# Fitting a nanobody to Csa5

The target is the type I-A CRISPR-associated protein Csa5 from Infirmifilum: MEEFESIVRVLRFFAATRNYSFLDRIGNALNPETVEVALRDALRTFSSIYDASPADEKGLKYYEYEEGRRIRLPAKPSEGEVAAFLRAVWQDVGVARRVAIMAMSVPAREER

The starting binder is a nanobody of 112 residues: EVQLVESGGGLVQAGGSLRLSCVASGITNRNGLRAWYRQPPGNERDWVATILGSNTDYADSVKGRFTVSRDNAKNTLYLQMNSLEPEDTATYYCWDFLHDIWGQGTLVTVSS

A model of the two together, with the target as the first chain:
Amino acid sequence: MEEFESIVRVLRFFAATRNYSFLDRIGNALNPETVEVALRDALRTFSSIYDASPADEKGLKYYEYEEGRRIRLPAKPSEGEVAAFLRAVWQDVGVARRVAIMAMSVPAREER
Amino acid sequence: EVQLVESGGGLVQAGGSLRLSCVASGITNRNGLRAWYRQPPGNERDWVATILGSNTDYADSVKGRFTVSRDNAKNTLYLQMNSLEPEDTATYYCWDFLHDIWGQGTLVTVSS
Repeated sequence: MEEFESIVRVLRFFAATRNYSFLDRIGNALNPETVEVALRDALRTFSSIYDASPADEKGLKYYEYEEGRRIRLPAKPSEGEVAAFLRAVWQDVGVARRVAIMAMSVPAREER
Repeated sequence: EVQLVESGGGLVQAGGSLRLSCVASGITNRNGLRAWYRQPPGNERDWVATILGSNTDYADSVKGRFTVSRDNAKNTLYLQMNSLEPEDTATYYCWDFLHDIWGQGTLVTVSS
């Protein structure tokens, strides 16, 4: 069972849209402060995309990143999950690397 | 080729205003997510503002003073900076999410 699943899913979205810089910043961080700044930047970017996207009749949201190609947006991580993740990273920065690796292992599905 | 070029930086007195521009070329998703970041001298790059379509978001330190906007016909991103303070002194960079590219930056110096 994946811990921090909602954070992993957001990072997968970035991988699927070929934005690797957040993944690199989070996964290669040497200290927890770097992870926290990078995650806040990533979540801010994701939240902007999420809030701008209209929901379909089932409540699902999509991001169109190329003409005719779109990807389903995952749910926003809760404040509690973000806080729990950052607490875990402050105890062991290696948590951030493991989450980044998990995000790179199974790309988010594209839809047309 | 995909390119971002910032301009409009300069020296301004505290309380003054500046308008920065970021011209994009080679980018077809002109309504996509773009952002302004800034790097104060000797410090890390900080997020300033994000625009996606017509939705905007700002760092707390600039809310009410800075406005991000975009002219899709000119593929140009703007940052209107009012009530400038010495702590706004930084190199300002624009960023395109989809291509994960940065401009070269434009220096803003706010003197007291």

The site on Csa5 is mostly helical. Phe13, Phe14, Thr17 and the loop residue Asn19 lead into Tyr20, Ser21 and Phe22. Another helical stretch presents Asp41, Arg44, Thr45, Ser48, Ile49 and Ala52, while Tyr63 and Tyr65 sit on a strand.

Every structure and binding effect here, however plausible, is computed rather than measured. Residues are numbered sequentially along each chain, with no antibody scheme. Each mutant edits the binder and is compared with the incumbent, the best design so far.

## The flank of CDR2 and the end of CDR3

What does Asp57Ser do in CDR2, where the aspartate has no steady contact with the target?

Result: The calculation disfavors it and cannot place the mutant reliably. The contacts don't explain why.

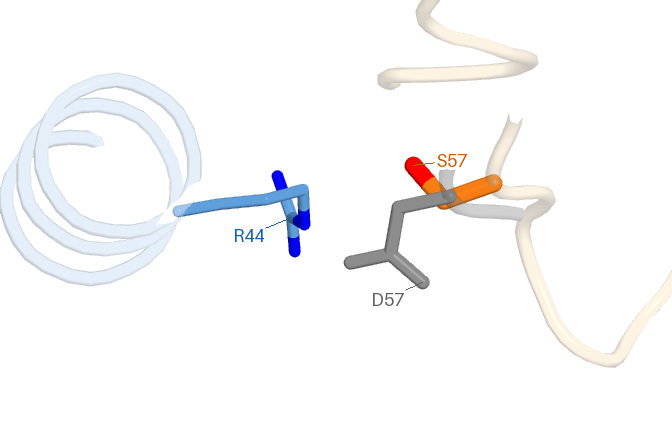
Asp57Ser near target Arg44, with the old side chain gray, the new one orange and target residues blue, as in all close-ups. The close-ups each come from a single predicted structure, whose polar contacts are dashed; some don't hold up in repeat predictions, and the text doesn't count them.

How does Asp100Glu fare in CDR3? The aspartate rests against target Asn19 and hydrogen bonds to both the backbone and side chain of Ser21.

Result: Computed binding goes down, and the pose becomes uncertain. Glutamate keeps the charge, but its extra carbon may carry the carboxylate past its partners.

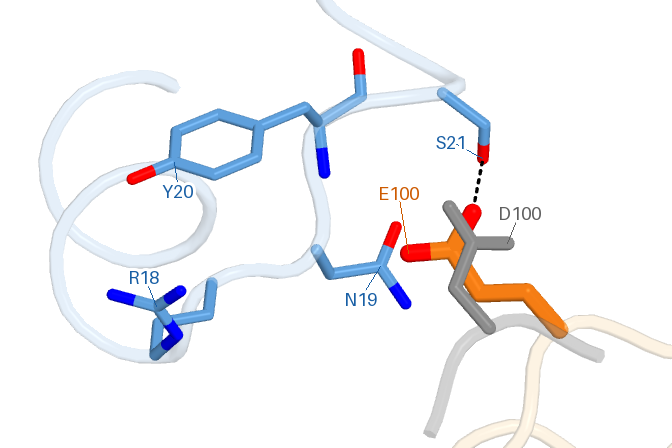
Asp100Glu beside target Arg18, Asn19, Tyr20 and Ser21.

## CDR1 and the body of CDR3

Leu33 in CDR1 lies against target Thr45 and Ile49. What happens with Leu33Phe?

Result: The edit is predicted to destabilize the complex, and no dependable pose emerges. A rigid ring may be too bulky for this spot on the helix.

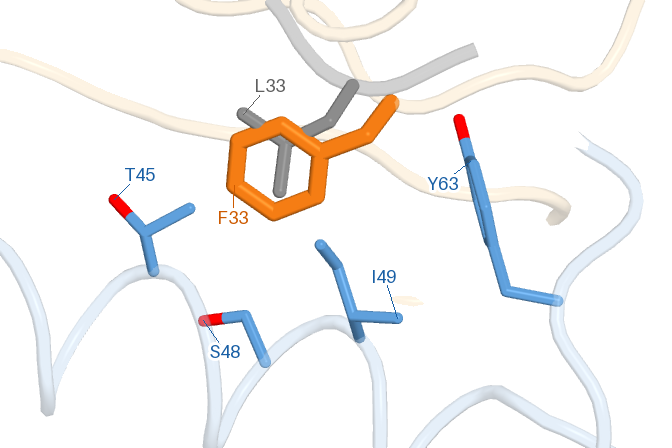
Leu33Phe with target Thr45, Ser48, Ile49 and Tyr63.

And Leu33Thr, which offers the same target residues a smaller side chain?

Result: The predicted effect is negative, again with an uncertain placement. Shorter and more polar, threonine probably covers Ile49 less well.

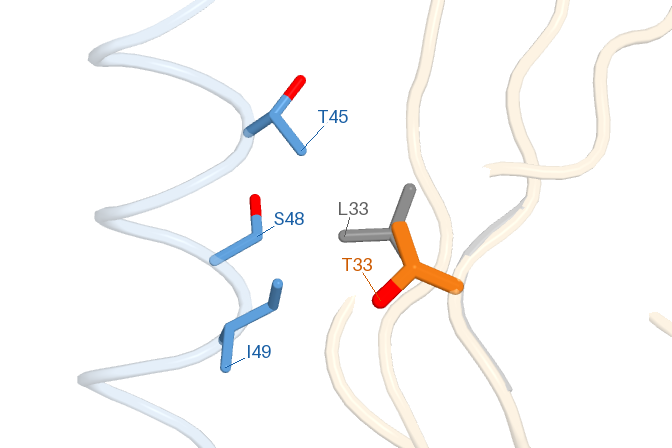
Leu33Thr, overlaid on the incumbent's pose, with target Thr45, Ser48 and Ile49.

What does Asp100Thr do to the aspartate's hold on target Asn19 and Ser21?

Result: It is predicted to weaken binding, and the model settles on no clear arrangement. A lone hydroxyl is likely a poor substitute for a carboxylate's paired oxygens.

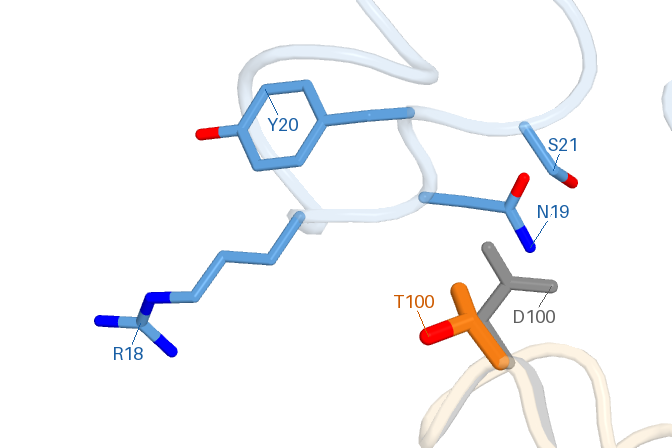
Asp100Thr, overlaid on the incumbent's pose, beside target Arg18 through Ser21.

Phe97 in CDR3 nestles among target Phe13, Phe14, Asn19, Thr45, Ile49 and Tyr63, with a backbone hydrogen bond to Asn19. How does Phe97Thr compare?

Result: This mutant is disfavored by the calculation, with its position on the target in doubt. Threonine would presumably leave much of this largely hydrophobic pocket empty.

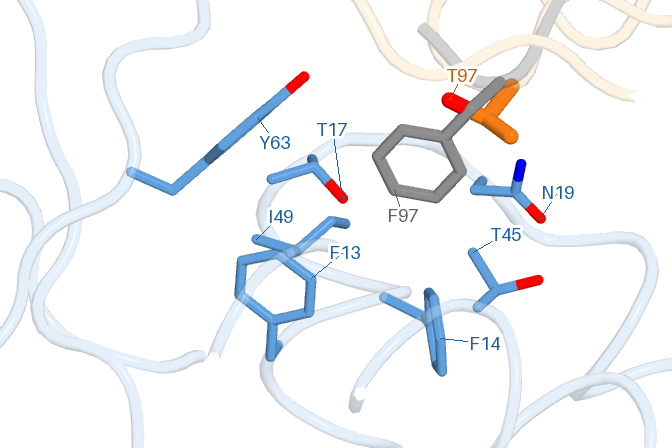
Phe97Thr, overlaid on the incumbent's pose, among target Phe13, Phe14, Thr17, Asn19, Thr45, Ile49 and Tyr63.

What about Trp95Tyr, where the CDR3 tryptophan leans on target Phe22 and Thr45?

Result: Computed binding falls, and the docking is unreliable. Tyrosine is aromatic too, but may lack the breadth to span both residues.

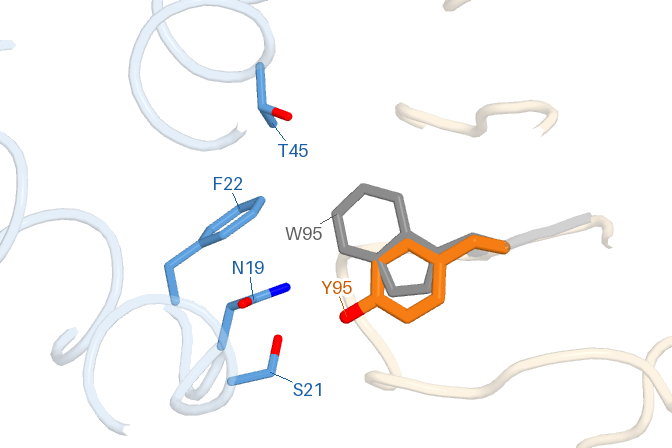
Trp95Tyr, overlaid on the incumbent's pose, with target Asn19, Ser21, Phe22 and Thr45.

## CDR2 and the CDR3 contacts

The binder's Leu52, in CDR2, touches target Ile49 and Ala52. What does Leu52Val change?

Result: The edit is predicted to stabilize the complex, and this mutant becomes the incumbent. Valine keeps the contact with target Ala52 and trades Ile49 for Ser48. The shorter side chain may sit more comfortably against these small helix residues.

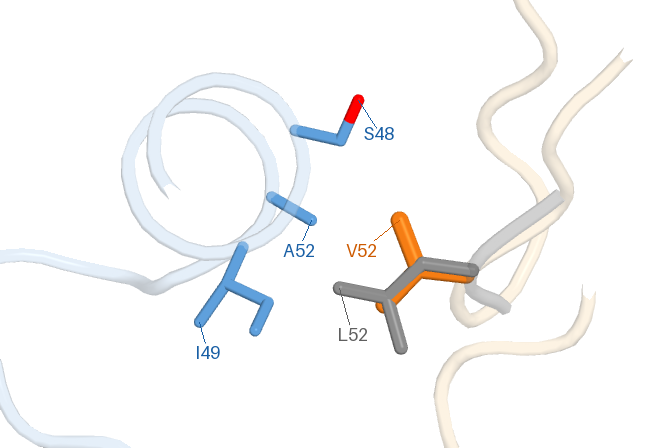
Leu52Val against target Ser48, Ile49 and Ala52.

Leu98 in CDR3 rests on target Tyr65. Does Leu98Val make a difference?

Result: Computed binding is about level, so Leu98 stays. Valine only grazes target Thr17 and Tyr63, suggesting that leucine's contact with Tyr65 is worth little.

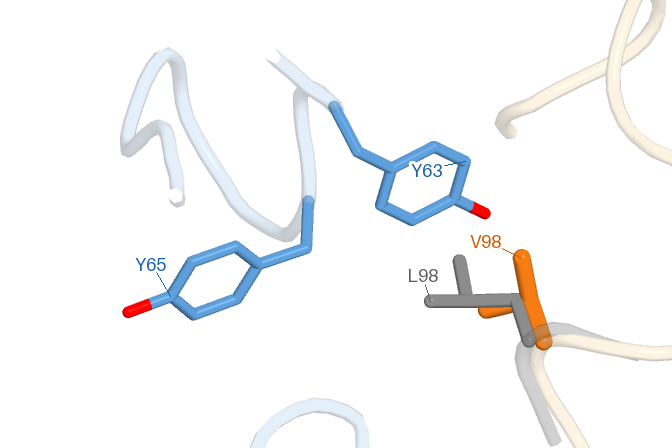
Leu98Val near target Tyr63 and Tyr65.

In this incumbent, Asp100 keeps its earlier contacts and also hydrogen bonds to the backbone of target Tyr20. How does Asp100Ser fare?

Result: The predicted effect is strongly negative, and no trustworthy pose is found. Serine probably lacks both the reach and the charge to maintain that network.

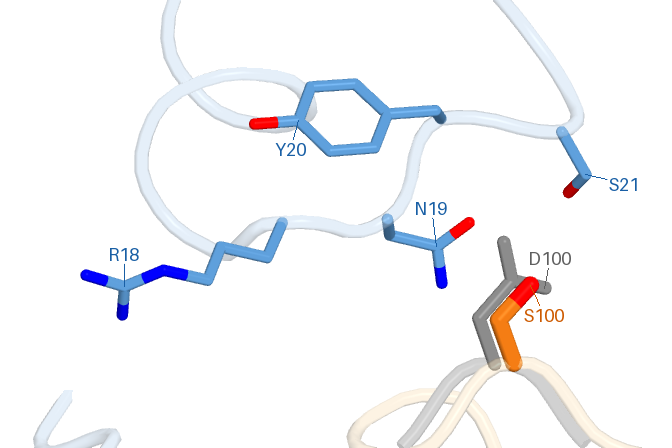
Asp100Ser beside target Arg18, Asn19, Tyr20 and Ser21.

What does Phe97Leu do in the pocket that runs from target Phe13 and Phe14 to Ile49 and Tyr63?

Result: The calculation is essentially indifferent, and Phe97 is retained. Leucine keeps target Phe14, Asn19 and Thr45, along with the backbone hydrogen bond, but loses Phe13, Ile49 and Tyr63. Meanwhile, the binder's Leu98 picks up target Glu66. Taken with the threonine mutant, this suggests that hydrophobic bulk matters more here than aromaticity.

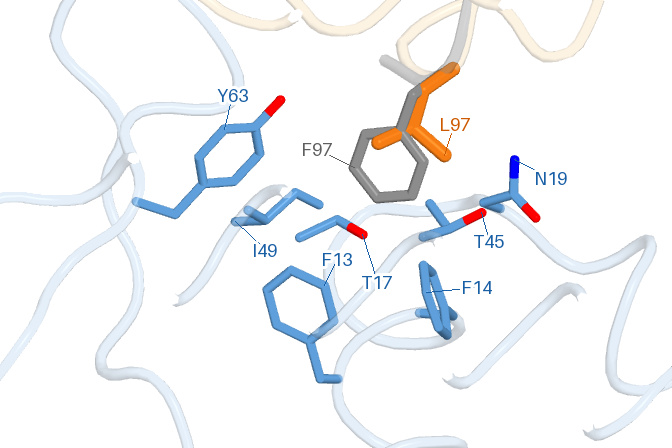
Phe97Leu among target Phe13, Phe14, Thr17, Asn19, Thr45, Ile49 and Tyr63.

Asp100Asn swaps the carboxylate facing target Tyr20 and Ser21 for an amide of similar shape. What follows?

Result: Predicted binding weakens, and the pose is uncertain. Backbone NH groups near the start of a helix often welcome a negative charge. With glutamate, threonine and serine also disfavored, the site seems to need both aspartate's charge and its length.

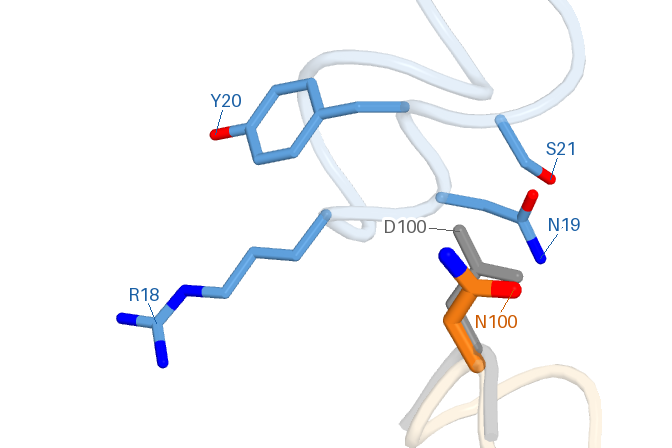
Asp100Asn beside target Arg18, Asn19, Tyr20 and Ser21.

## The helix face around target Thr45 and Ser48

What happens when Leu33Lys replaces the leucine lying on target Thr45 and Ile49?

Result: Computed binding drops sharply, leaving no credible placement. Burying a charge here is probably costly. All the substitutions at this position point to a need for a medium-sized, nonpolar side chain.

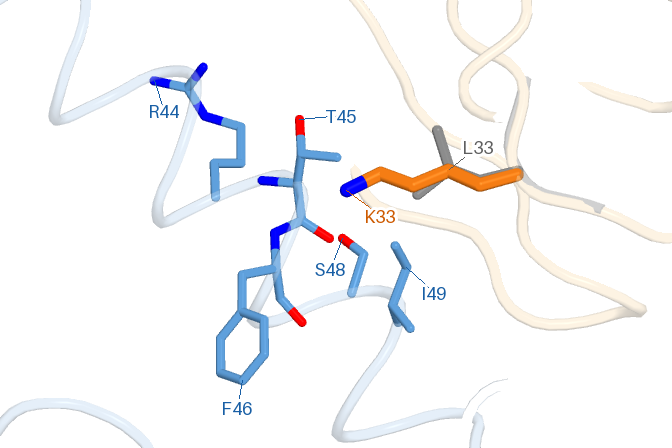
Leu33Lys, overlaid on the incumbent's pose, with target Arg44, Thr45, Phe46, Ser48 and Ile49.

Thr50 in CDR2 just brushes target Ser48. How does Thr50Asn compare?

Result: The calculation favors it, making this the new incumbent. Asparagine sits against Ser48 and hydrogen bonds to it. Its longer reach seems to turn a marginal contact into a useful polar one.

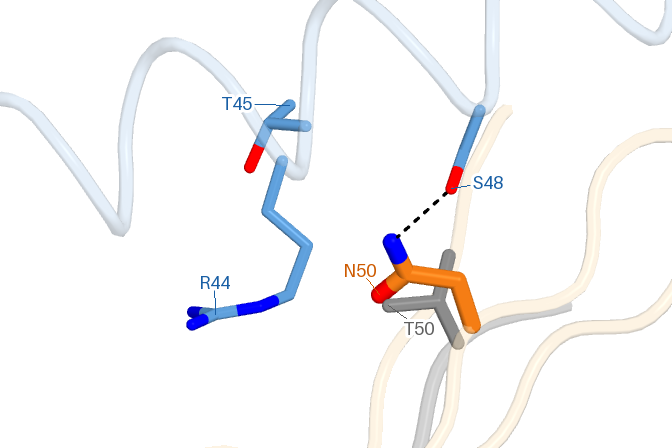
Thr50Asn facing target Arg44, Thr45 and Ser48.

With Asn50 now bonded to target Ser48, what does Asn50Ser do?

Result: It is predicted to destabilize the complex substantially, so Asn50 stays. Serine makes no lasting contact with the target. Like threonine, it has a hydroxyl but appears too short to bridge the gap.

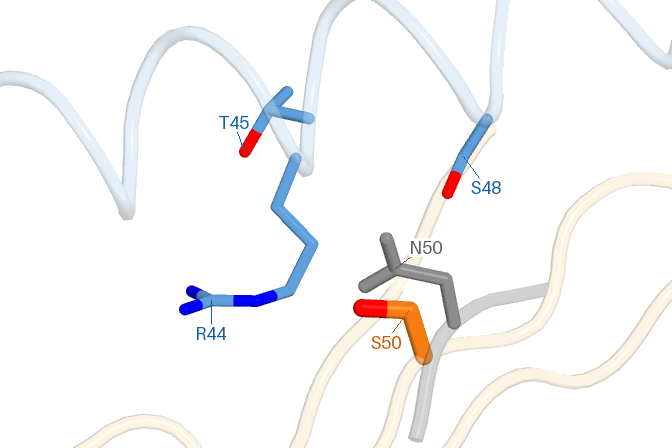
Asn50Ser facing target Arg44, Thr45 and Ser48.

## The tyrosine edge

What does Leu98Lys bring to the CDR3 position that rests on target Tyr65?

Result: It is predicted to strengthen binding and is carried forward. Lysine only skims target Thr17, Tyr63 and Tyr65, while the binder's framework Tyr37 gains a contact with target Asp41. Lysine's own contacts hardly explain the gain. A flexible, water-friendly side chain may suit this edge and let the rest of the binder settle.

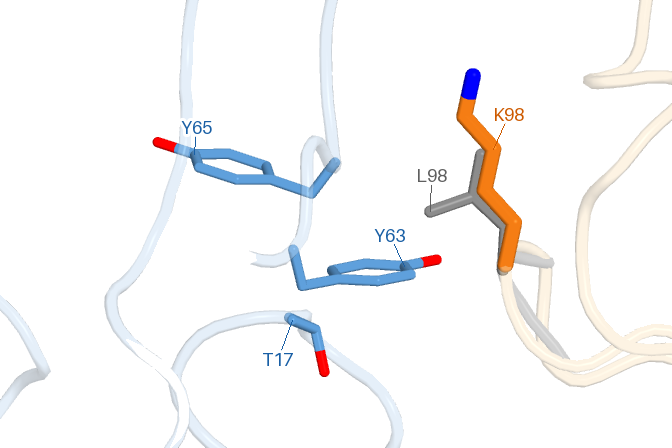
Leu98Lys near target Thr17, Tyr63 and Tyr65.

And Lys98Ile, in place of that light touch on target Thr17 and the tyrosines?

Result: Computed binding goes down, and Lys98 remains. Isoleucine lies against target Tyr63, but the binder's Tyr37 loses target Asp41, and its Asp100 loses the hydrogen bond to the backbone of target Ser21. Closer packing here may come at the expense of the fit elsewhere.

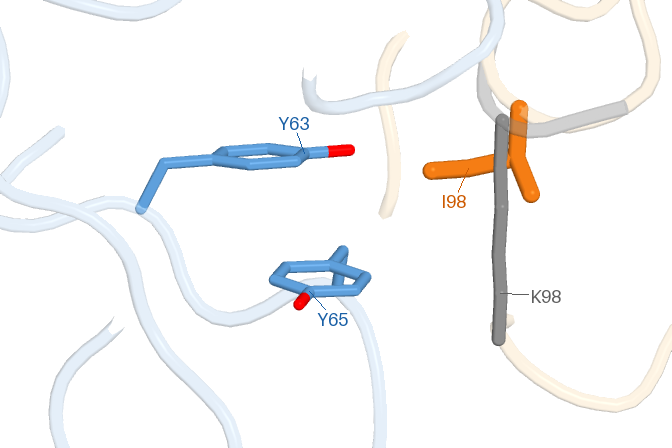
Lys98Ile near target Tyr63 and Tyr65.

## The whole complex

The best design overall combines Leu52Val, Thr50Asn and Leu98Lys: EVQLVESGGGLVQAGGSLRLSCVASGITNRNGLRAWYRQPPGNERDWVANIVGSNTDYADSVKGRFTVSRDNAKNTLYLQMNSLEPEDTATYYCWDFKHDIWGQGTLVTVSS

Its predicted binding is far better than that of the starting nanobody, and its interface is modelled with confidence. In this model, the binder's Asn50 also hydrogen bonds to the backbone of target Arg44, and its Asn55 touches target Ala52.

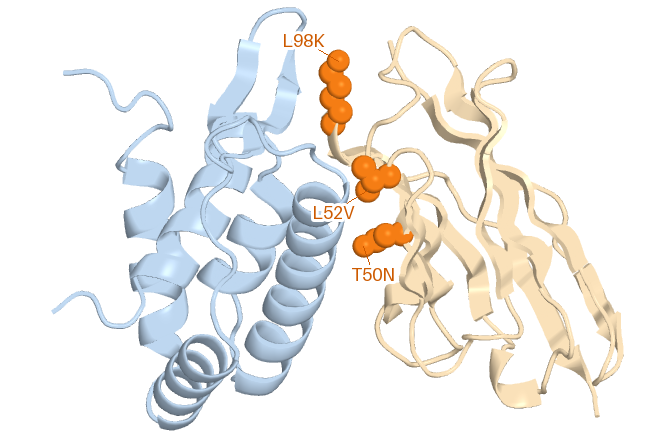
The final complex, with the target pale blue, the binder pale orange and side chains that differ from the start as orange spheres.

## What Csa5 wants from a binder

The predictions favor a hydrophobic core. On the binder, that means Leu33 on target Thr45 and Ile49, the broad ring of Trp95 over target Phe22 and Thr45, and phenylalanine or leucine at position 97 against target Phe14 and Asn19. Framework Tyr37 and Trp47 meet target Asp41 and Arg44, though neither was varied.

Around that core, the calculations prefer precise reach: Asp100 for the target's Tyr20 and Ser21, Asn50 for its Ser48, and a compact Val52 beside its Ser48 and Ala52. At binder position 98, lysine is favored over the branched hydrophobic residues.

The edits predicted to cost most are a lysine at binder position 33 and a serine at 50 or 100. The calculations also argue against a ring at 33, threonine at 33 or 97, tyrosine at 95, and every tested replacement for Asp100. Even Asp57, with no steady target contact, is favored over serine, so a residue that looks idle is not necessarily free to change.